Engineer: The target is a JAB domain-containing protein from Sphingomonas, possibly just one domain of it. The site takes in its C-terminal tail, a helix and nearby loops, and the binder is an antibody Fv.

Target: MSFQRANFPVTLKGKDAARAFLAPSVIGDRSGGWWVAHVDEQVRCIHLARYPSEPMGADDALPAGAILGDAVRLGSAGLVLASPSSSQSELATRGRLTRELARVAESVDVTVVDHLLFTGGHCVSLRGVGLL

Starting binder: VH: EVQLQQSGPELVQPGASVKISCKTSGYNYPIYIIHWVKQSHGKSLEWIGGILYVDDEISYKQSFKDKATLTVDKSSSTAYMELNSLTSEDSAVYYCATGAMQYWGQGTLVTVSA VL: DILLTQSPAILSVSPGERVSFSCRASQSVKQDLHWFQQRINGSPRLLIEYVDDLASGIPSRFSGSGSGTDFTLTINSVESEDIADYYCQQNSFMKATFGSGTKLEIK

The predicted pose of the binder on its target:
């Protein structure tokens, strides 16, 4: 016997919806990778993927090529990023990296909607604190 | 809940300086951008500048570059704006706001009287 | 530098009416357009961010629309508590610009 259930896209509009959707993945992921929800024009999730960090210098780097390659393949209109943090000192660095990704994403008509940083049971929206 | 508490009103003479404080509380993270906004009586809001105190990055609107000085004290979660060489055109309410401007201070009235 | 022009300067409507506020940017701001309410003697209050995303605690009678250079804030049924000044604002990393403002009066 097979059971089929209609899938309803989860809309990630607003910090609370995005946090609720992404928190289980990010908090449960001990590897510390970057989580990206690919969204359509209505900010509905069409694909959720994890991207390993690329070690480069003193900081983890966003794997922009992999993320944007997937965005083009999937036809993503936007990206909602989430990542863990061991300290709040990383917010400025994560803001800069995310703004760099956003600039490149514009060239392929993809909008970086937000980046949620999970630390110590808290969630900080980089858009919400003005870092994007 | 995030709150921004500003220092009280100031009555000052032309040519003096004033330093306005903006203490933040209720943030779970101490890393913020604090914006400052001017509103003369009966007029629109005017952005002065912002400060990202983690990296000591400061941005000013060009017209305020020689008028305002933004600083922060990270240990007390307090941002400051100093206005120098005050004239009657500096009489206004001054607001602080968070980086995406979802939280605002109550405003500080500065009155420059001849 | 981006200039935000709001029109009209004053809107005067009766309770229950639908009202729209216009904001025009001198160049495209894409989706970085936000709306604020300021009641008399009050601090500005964020209503809508990113054109149409209603801020937390804001009643659903408020909505936003537009793109590029032309943006609209709408109140679908005006209430007496909506008497205020309304500002559009462009916000980017470490830089912001406010519109000229529109005053809402209730007849």
């Amino acid at each position: 016997m097979s059971f089929q259930r209609a899938n309803f896209p989860v809309t990630l509009k607003g910090k609370d919806a995005a946090r609720a959707f992404l928190a289980p993945s990010v908090i449960g992921d001990r590897s510390g990778g970057w989580w990206v929800a690919h969204v359509d024009e209505q900010v509905r999730c069409i694909h959720l993927a994890r991207y390993p960090s690329e070690p480069m210098g003193a900081d983890d780097a966003l794997p922009a090529g992999a993320i944007l390659g997937d965005a083009v393949r999937l036809g993503s209109a936007g990206l909602v990023l989430a990542s863990p943090s061991s300290s709040q000192s990383e917010l400025a660095t994560r803001g800069r990296l995310t703004r760099e990704l956003a600039r490149v994403a514009e060239s392929v008509d993809v909008t970086v909607v937000d980046h949620l940083l999970f630390t110590g049971g808290h969630c900080v929206s980089l858009r919400g604190v003005g870092l994007l | 809940e995030v709150q921004l508490q500003q220092s009280g009103p100031e009555l000052v003479q032309p040519g003096a300086s004033v330093k306005i404080s903006c203490k933040t509380s209720g943030y779970n993270y101490p890393i913020y951008i604090i914006h400052w906004v001017k509103q003369s009586h009966g007029k629109s809001l005017e952005w002065i500048g912002g400060i990202l105190y983690v990296d000591d990055e400061i941005s000013y609107k060009q017209s305020f570059k020689d008028k305002a000085t933004l600083t922060v004290d990270k240990s007390s979660s307090t941002a400051y704006m100093e206005l120098n060489s005050l004239t009657s055109e500096d009489s206004a309410v001054y607001y602080c706001a968070t980086g995406a401007m979802q939280y605002w201070g109550q405003g500080t009235l500065v009155t420059v009287s001849a | 530098d981006i200039l935000l022009t709001q029109s009209p300067a004053i809107l005067s409507v009766s309770p229950g009416e639908r009202v729209s506020f216009s904001c025009r940017a001198s160049q495209s701001v894409k989706q970085d357009l936000h709306w604020f309410q300021q009641r008399i003697n009050g601090s500005p209050r964020l209503l809508i961010e990113y054109v149409d995303d209603l801020a937390s605690g804001i009643p659903s009678r408020f909505s936003g629309s537009g793109s590029g250079t032309d943006f609209t804030l709408t109140i679908n049924s005006v209430e007496s508590e909506d008497i205020a000044d309304y500002y559009c604002q462009q916000n980017s990393f470490m830089k912001a610009t406010f519109g000229s403002g529109t005053k809402l009066e209730i007849k």

Analyst: All the structures and outcomes we discuss are computed predictions, plausible but not verified by measurement. HC and LC mark the binder's heavy and light chains, each numbered sequentially. Every mutant is compared with the baseline, the best design so far.

Engineer: Will HC Asn28 to Leu with HC Gln102 to Asn let the binder engage the target more strongly?

Analyst: No, it is predicted to bind about as strongly. In CDR-H1, HC Asn28 rests against target His122, while leucine finds no lasting partner. In CDR-H3, the shorter asparagine gives up a glancing contact with target Gly128. Neither contact seems to matter much, and the baseline stays.

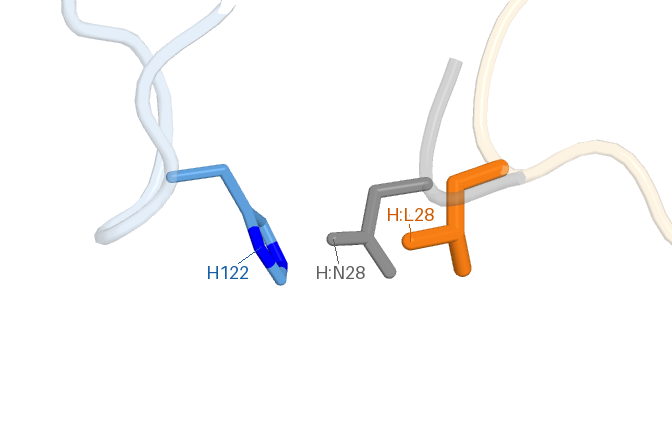
HC Asn28 to Leu beside target His122, with the old side chain gray, the new one orange and the target blue. Each close-up shows one of several predicted models, with close polar atoms joined by dashes; only those that persist from model to model count as bonds in the text.

Engineer: With HC Leu52 to Ala and LC Asp52 to Ser, would you call the result a stronger or weaker binder?

Analyst: Neither; predicted binding is comparable. Alanine no longer reaches target Leu131, and the salt bridge from LC Asp52 to target Lys13 becomes a hydrogen bond from serine. That remaining polar link may cushion the loss of charge. Neither edit is kept.

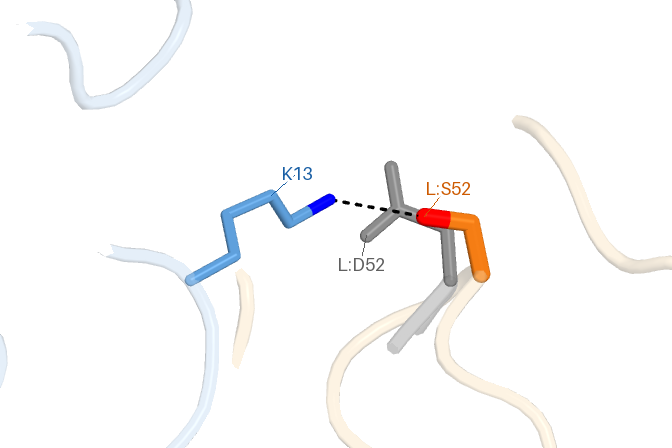
LC Asp52 to Ser beside target Lys13.

Engineer: Does LC Gln31 to Arg with LC Phe93 to Tyr weaken or strengthen the association?

Analyst: It strengthens the predicted association, and this mutant becomes the baseline. LC position 31, in CDR-L1, has no stable target contact before or after. In CDR-L3, tyrosine lies against target Arg99 and Leu131 just as phenylalanine does. Its hydroxyl may suit that partly polar setting, but the contacts don't explain the gain or show which edit supplies it.

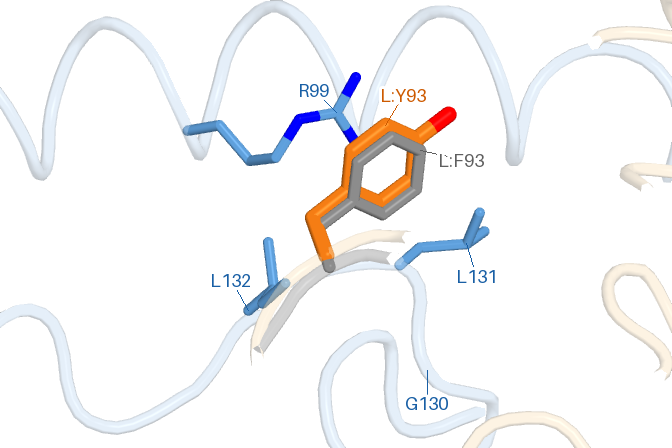
LC Phe93 to Tyr with target Arg99, Gly130, Leu131 and Leu132.

Engineer: Is HC Ala100 to Trp with LC Tyr93 to Asp harmful or helpful to the complex?

Analyst: Very harmful in the prediction, so both edits are dropped. In the baseline, HC Ala100 of CDR-H3 fits against target Gly128, and LC Tyr93 covers target Arg99 and Leu131. The mutant cannot be placed reliably. Tryptophan may crowd the tail, and aspartate is probably a poor partner for a leucine.

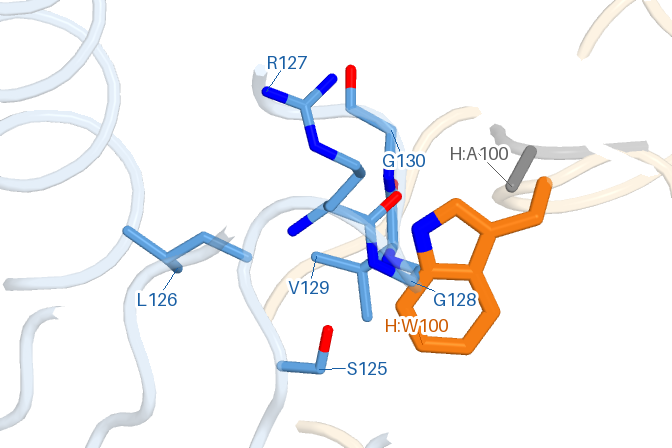
HC Ala100 to Trp, overlaid on the earlier design's pose, with target Ser125 through Gly130.

Engineer: We are deciding what to keep, so should HC Asp55 to Glu with LC Asn91 to Leu bind worse than the baseline?

Analyst: No, it is expected to bind better, and both edits carry forward. Either acid at HC position 55, in CDR-H2, only grazes target Ala92. LC position 91, in CDR-L3, has no persistent contact in either form. The contacts leave this gain unexplained, though leucine might support its own loop.

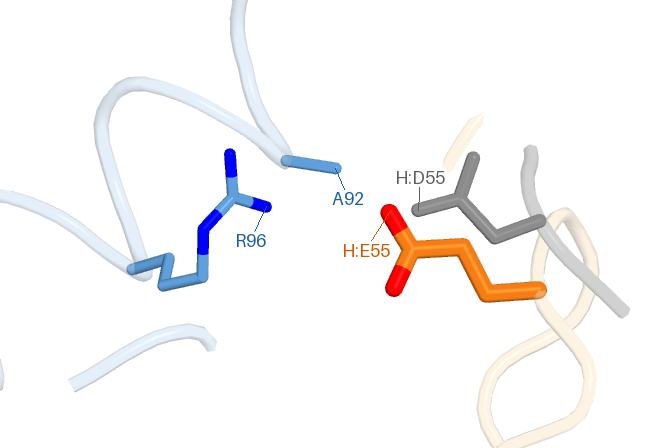
HC Asp55 to Glu with target Ala92 and Arg96.

Engineer: Weaker or stronger: the binder with LC Tyr50 to Ile and LC Tyr93 to Ile?

Analyst: Much weaker, as modelled, so the baseline stands. LC Tyr50, in CDR-L2, lies against target Arg127, and LC Tyr93 against target Arg99 and Leu131. With both replaced, no dependable arrangement emerges. Flat rings can lie along an arginine in a way that branched isoleucine cannot, so hydrophobicity alone may be insufficient.

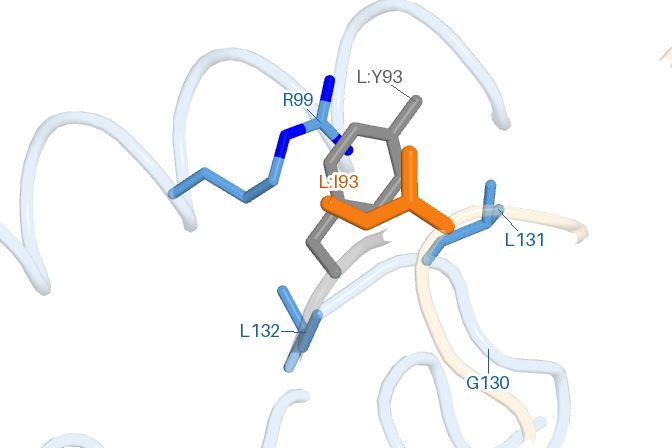
LC Tyr93 to Ile with target Arg99 and Gly130 through Leu132.

Engineer: Will HC Ala100 to Tyr, LC Asp52 to His, LC Asp53 to Asn and LC Tyr93 to Val let the binder engage more strongly?

Analyst: No, predicted binding is far weaker, and none is kept. The edits put bulk where HC Ala100 meets target Gly128, remove the acids near target Lys13, and take the ring away from target Arg99 and Leu131. Any of these could contribute, and the mutant's placement is too uncertain to give new contacts.

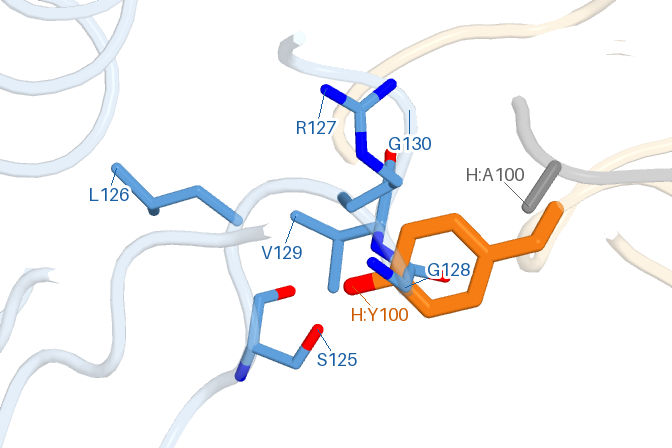
HC Ala100 to Tyr, overlaid on the earlier design's pose, with target Ser125 through Gly130.

Engineer: Would you call the binder stronger or weaker with HC Tyr29 to Ser and LC Arg31 to Leu?

Analyst: Neither; it is computed to be comparable, and the baseline stays. Serine loses the CDR-H1 ring's contact with target Val124. Leucine makes no lasting contact but removes a positive charge near target Lys13, and HC Tyr32 now meets target Val129. These changes may offset one another.

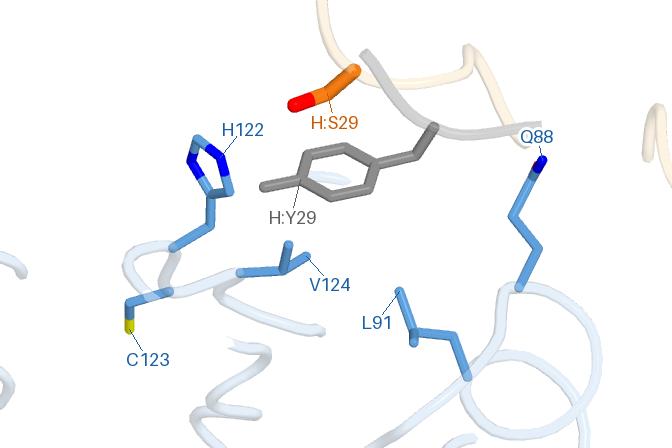
HC Tyr29 to Ser with target Gln88, Leu91 and His122 through Val124.

Engineer: Does HC Tyr29 to Phe with HC Pro30 to Ala weaken or strengthen the association?

Analyst: It does neither in the prediction, so neither edit is retained. Phenylalanine keeps target Val124 and also reaches target Gln88 and Leu91, while alanine loses proline's contact with that glutamine. HC Leu52 also settles against target Leu131. The packing shifts without an evident net benefit.

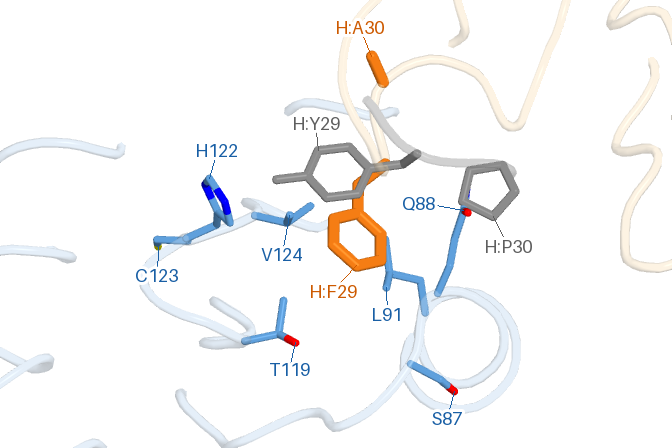
HC Tyr29 to Phe and HC Pro30 to Ala with target residues including Gln88, Leu91 and Val124.

Engineer: Is HC Gly99 to Arg with LC Asp32 to Arg harmful or helpful?

Analyst: Harmful to predicted binding, and both are dropped. HC Gly99, in CDR-H3, skims target Val129 and Gly130. Arginine there presses against the valine, but HC Ile33 loses target Gly130 and HC Ala100 loses target Gly128, suggesting that bulk disturbs the fit. In CDR-L1, an acid grazing target Arg127 becomes a base grazing target Leu132, perhaps repelled by the target arginine.

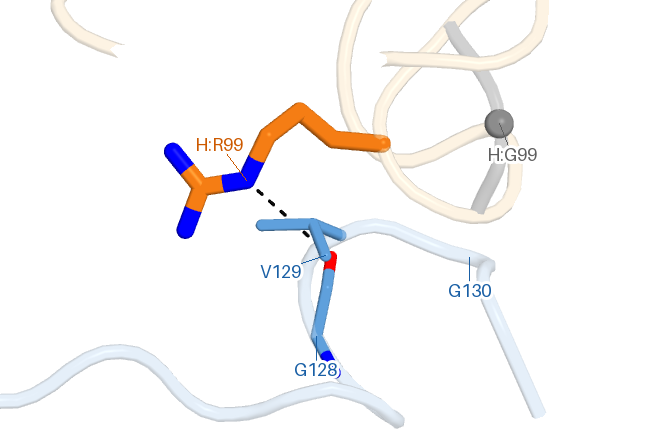
HC Gly99 to Arg with target Gly128, Val129 and Gly130.

Engineer: Should the mutant with HC Ala100 to Trp and LC Tyr93 to Thr bind worse than the baseline?

Analyst: Yes, far worse by prediction, so it is set aside. It has no trustworthy bound arrangement. Tryptophan may not fit where alanine meets target Gly128, and threonine may be too small to span target Arg99 and Leu131. The effects can't be separated here.

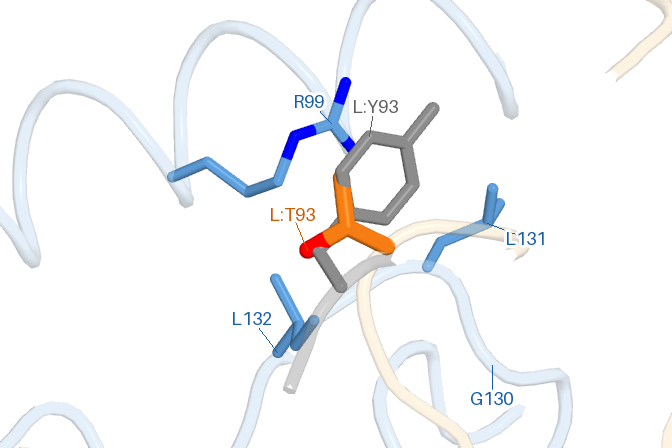
LC Tyr93 to Thr with target Arg99 and Gly130 through Leu132.

Engineer: Weaker or stronger: HC Leu52 to Phe, HC Val54 to Leu, LC Lys30 to Arg and LC Val51 to Ala together?

Analyst: Stronger, as predicted, and all four enter the baseline. In CDR-H2, HC Phe52 sits against target Ala92 and Leu131, where leucine only brushes the latter. HC Leu54 reaches target Gln88, where valine has no steady partner. The larger side chains plausibly close gaps.

In CDR-L1, LC Arg30 stays against target Glu106 but trades lysine's salt bridge with it for a hydrogen bond to target Thr111. LC position 51 has no lasting contact either way. Elsewhere, HC Tyr29 leaves target Val124 to hydrogen-bond with the backbone of target Gly128, HC Pro30 takes over that valine, and HC Tyr32 meets target Val129. No single edit can claim the gain.

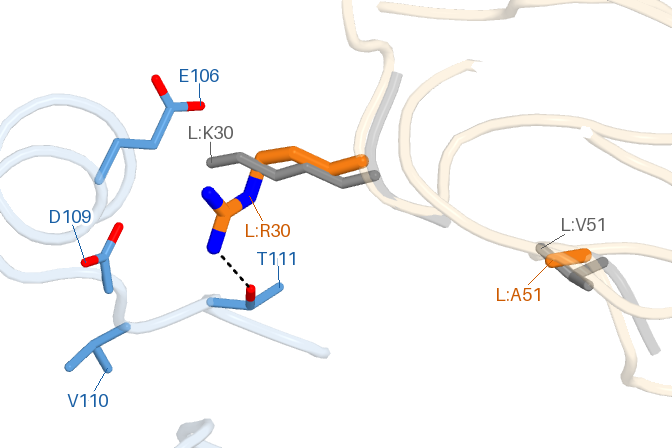
LC Lys30 to Arg and LC Val51 to Ala with target Glu106, Asp109, Val110 and Thr111.

Engineer: Will LC Arg31 to Tyr with LC Tyr93 to Thr let the binder engage more strongly?

Analyst: No, far less strongly in the model, and the baseline holds. Although a like charge near target Lys13 goes away, the mutant finds no convincing placement. Since leucine at LC position 31 is tolerated in an earlier mutant, losing the ring against target Arg99 and Leu131 is the likelier cause.

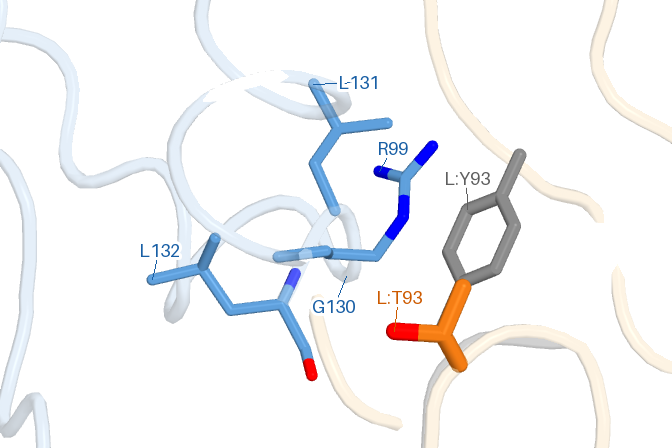
LC Tyr93 to Thr, overlaid on the earlier design's pose, with target Arg99 and Gly130 through Leu132.

Engineer: With LC Asp32 to Asn and LC Lys95 to Ser, would you call the binder stronger or weaker?

Analyst: Neither; expected binding is similar, and the edits aren't kept. Neutral asparagine loses the salt bridge that LC Asp32 now makes with target Arg127, while LC Arg30 gains one with target Asp109, possibly compensating. LC position 95, in CDR-L3, has no stable contact before or after.

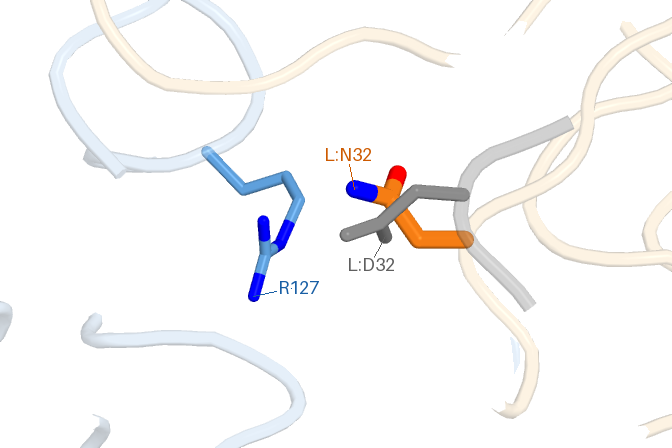
LC Asp32 to Asn beside target Arg127.

Engineer: Does HC Gly99 to Ser with HC Ala100 to His weaken or strengthen the association?

Analyst: It greatly weakens the predicted association, so both are dropped. Where glycine only skims the tail, serine rests on target Val129 and hydrogen-bonds to its backbone. Histidine swaps alanine's fit against target Gly128 for a hydrogen bond to the backbone of target Arg127. However, HC Pro30 loses target Val124 and HC Leu54 loses target Gln88. A bulkier CDR-H3 may gain local bonds while levering neighboring loops away.

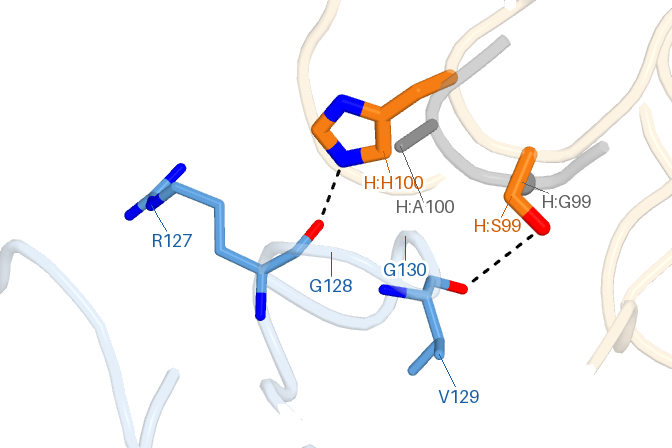
HC Gly99 to Ser and HC Ala100 to His with target Arg127 through Gly130.

Engineer: Is HC Tyr29 to Phe with HC Phe52 to Asp harmful or helpful?

Analyst: Roughly neutral in the prediction, leaving the baseline unchanged. Lacking the hydroxyl, HC Phe29 loses the hydrogen bond and merely grazes target Gly128. HC Asp52 gives up target Ala92 and only brushes target Leu131. HC Ile33 and HC Leu54 now cover that leucine, the latter also reaching target Leu91, so neighbors seem able to fill in.

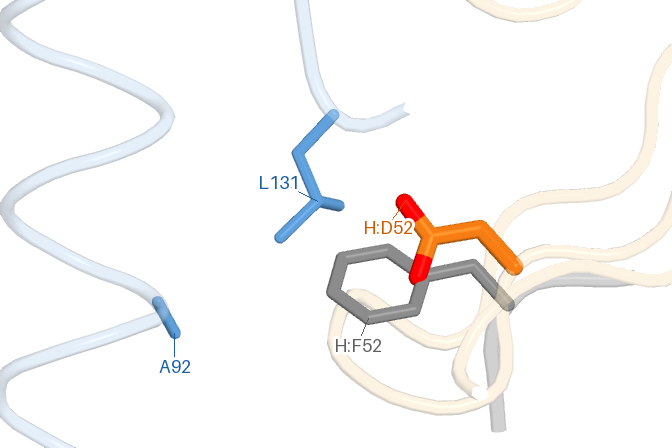
HC Phe52 to Asp with target Ala92 and Leu131.

Engineer: Should a mutant with HC Glu55 to Asp, HC Gly99 to Leu, LC Asp32 to Ser and LC Tyr93 to Arg bind worse than the baseline?

Analyst: Yes, it is predicted to bind far worse and is discarded. Its contacts can't be assigned with confidence. The edits shorten the acid against target Ala92, add bulk beside target Val129, remove the charge paired with target Arg127, and replace the ring by target Arg99 with a like charge. Crowding and repulsion are both plausible.

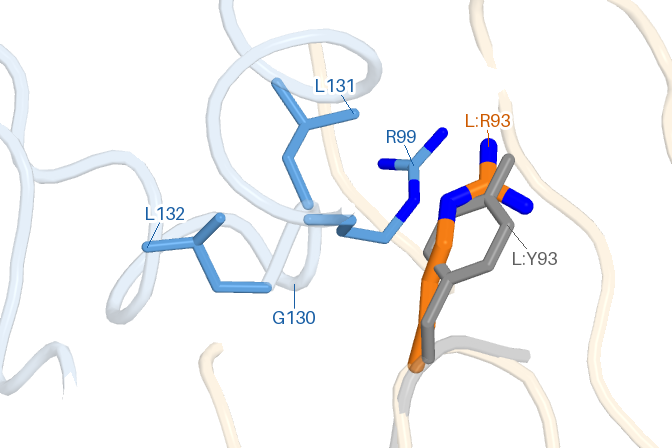
LC Tyr93 to Arg with target Arg99 and Gly130 through Leu132.

Engineer: Which design comes out best overall?

Analyst: The one carrying HC Leu52 to Phe, Val54 to Leu and Asp55 to Glu, with LC Lys30 to Arg, Gln31 to Arg, Val51 to Ala, Asn91 to Leu and Phe93 to Tyr. It is predicted to bind far better than the start, with moderate confidence in its interface.

Final binder: VH: EVQLQQSGPELVQPGASVKISCKTSGYNYPIYIIHWVKQSHGKSLEWIGGIFYLEDEISYKQSFKDKATLTVDKSSSTAYMELNSLTSEDSAVYYCATGAMQYWGQGTLVTVSA VL: DILLTQSPAILSVSPGERVSFSCRASQSVRRDLHWFQQRINGSPRLLIEYADDLASGIPSRFSGSGSGTDFTLTINSVESEDIADYYCQQLSYMKATFGSGTKLEIK

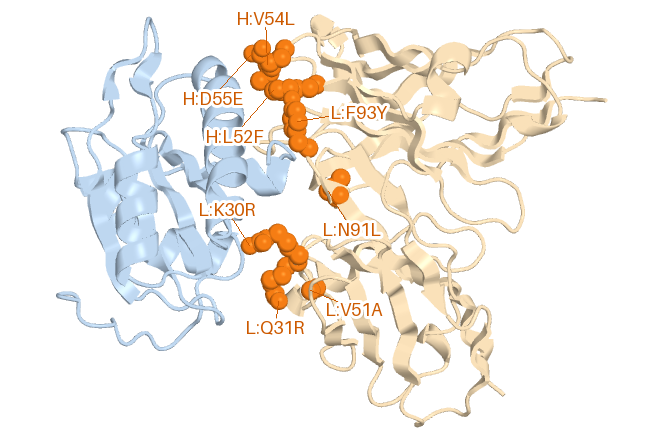
The whole final complex, with the target pale blue, the binder pale orange and side chains that differ from the start as orange spheres.

Engineer: What does this target want from a binder?

Analyst: The predictions favor an aromatic ring at LC position 93, against target Arg99 and Leu131, and the very small HC Gly99 and Ala100 beside the target's tail. Every mutant that removes that ring or enlarges those residues fares worse, although no edit appears alone.

Around this core, the favored design sets hydrophobic HC Phe52 and Leu54 against target Ala92, Leu131 and Gln88, with CDR-H1 along the tail. LC Tyr50 and Asp32 meet target Arg127, LC Asp52 and Asp53 pair with target Lys13, and LC Arg30 reaches target Glu106 and Thr111. HC positions 28 to 30 and 52 look tolerant, and neutral polar residues appear acceptable at LC position 32 or 52.

The predictions argue against branched or charged replacements for LC Tyr93, and against extra bulk at HC positions 99 and 100, even when it brings new hydrogen bonds.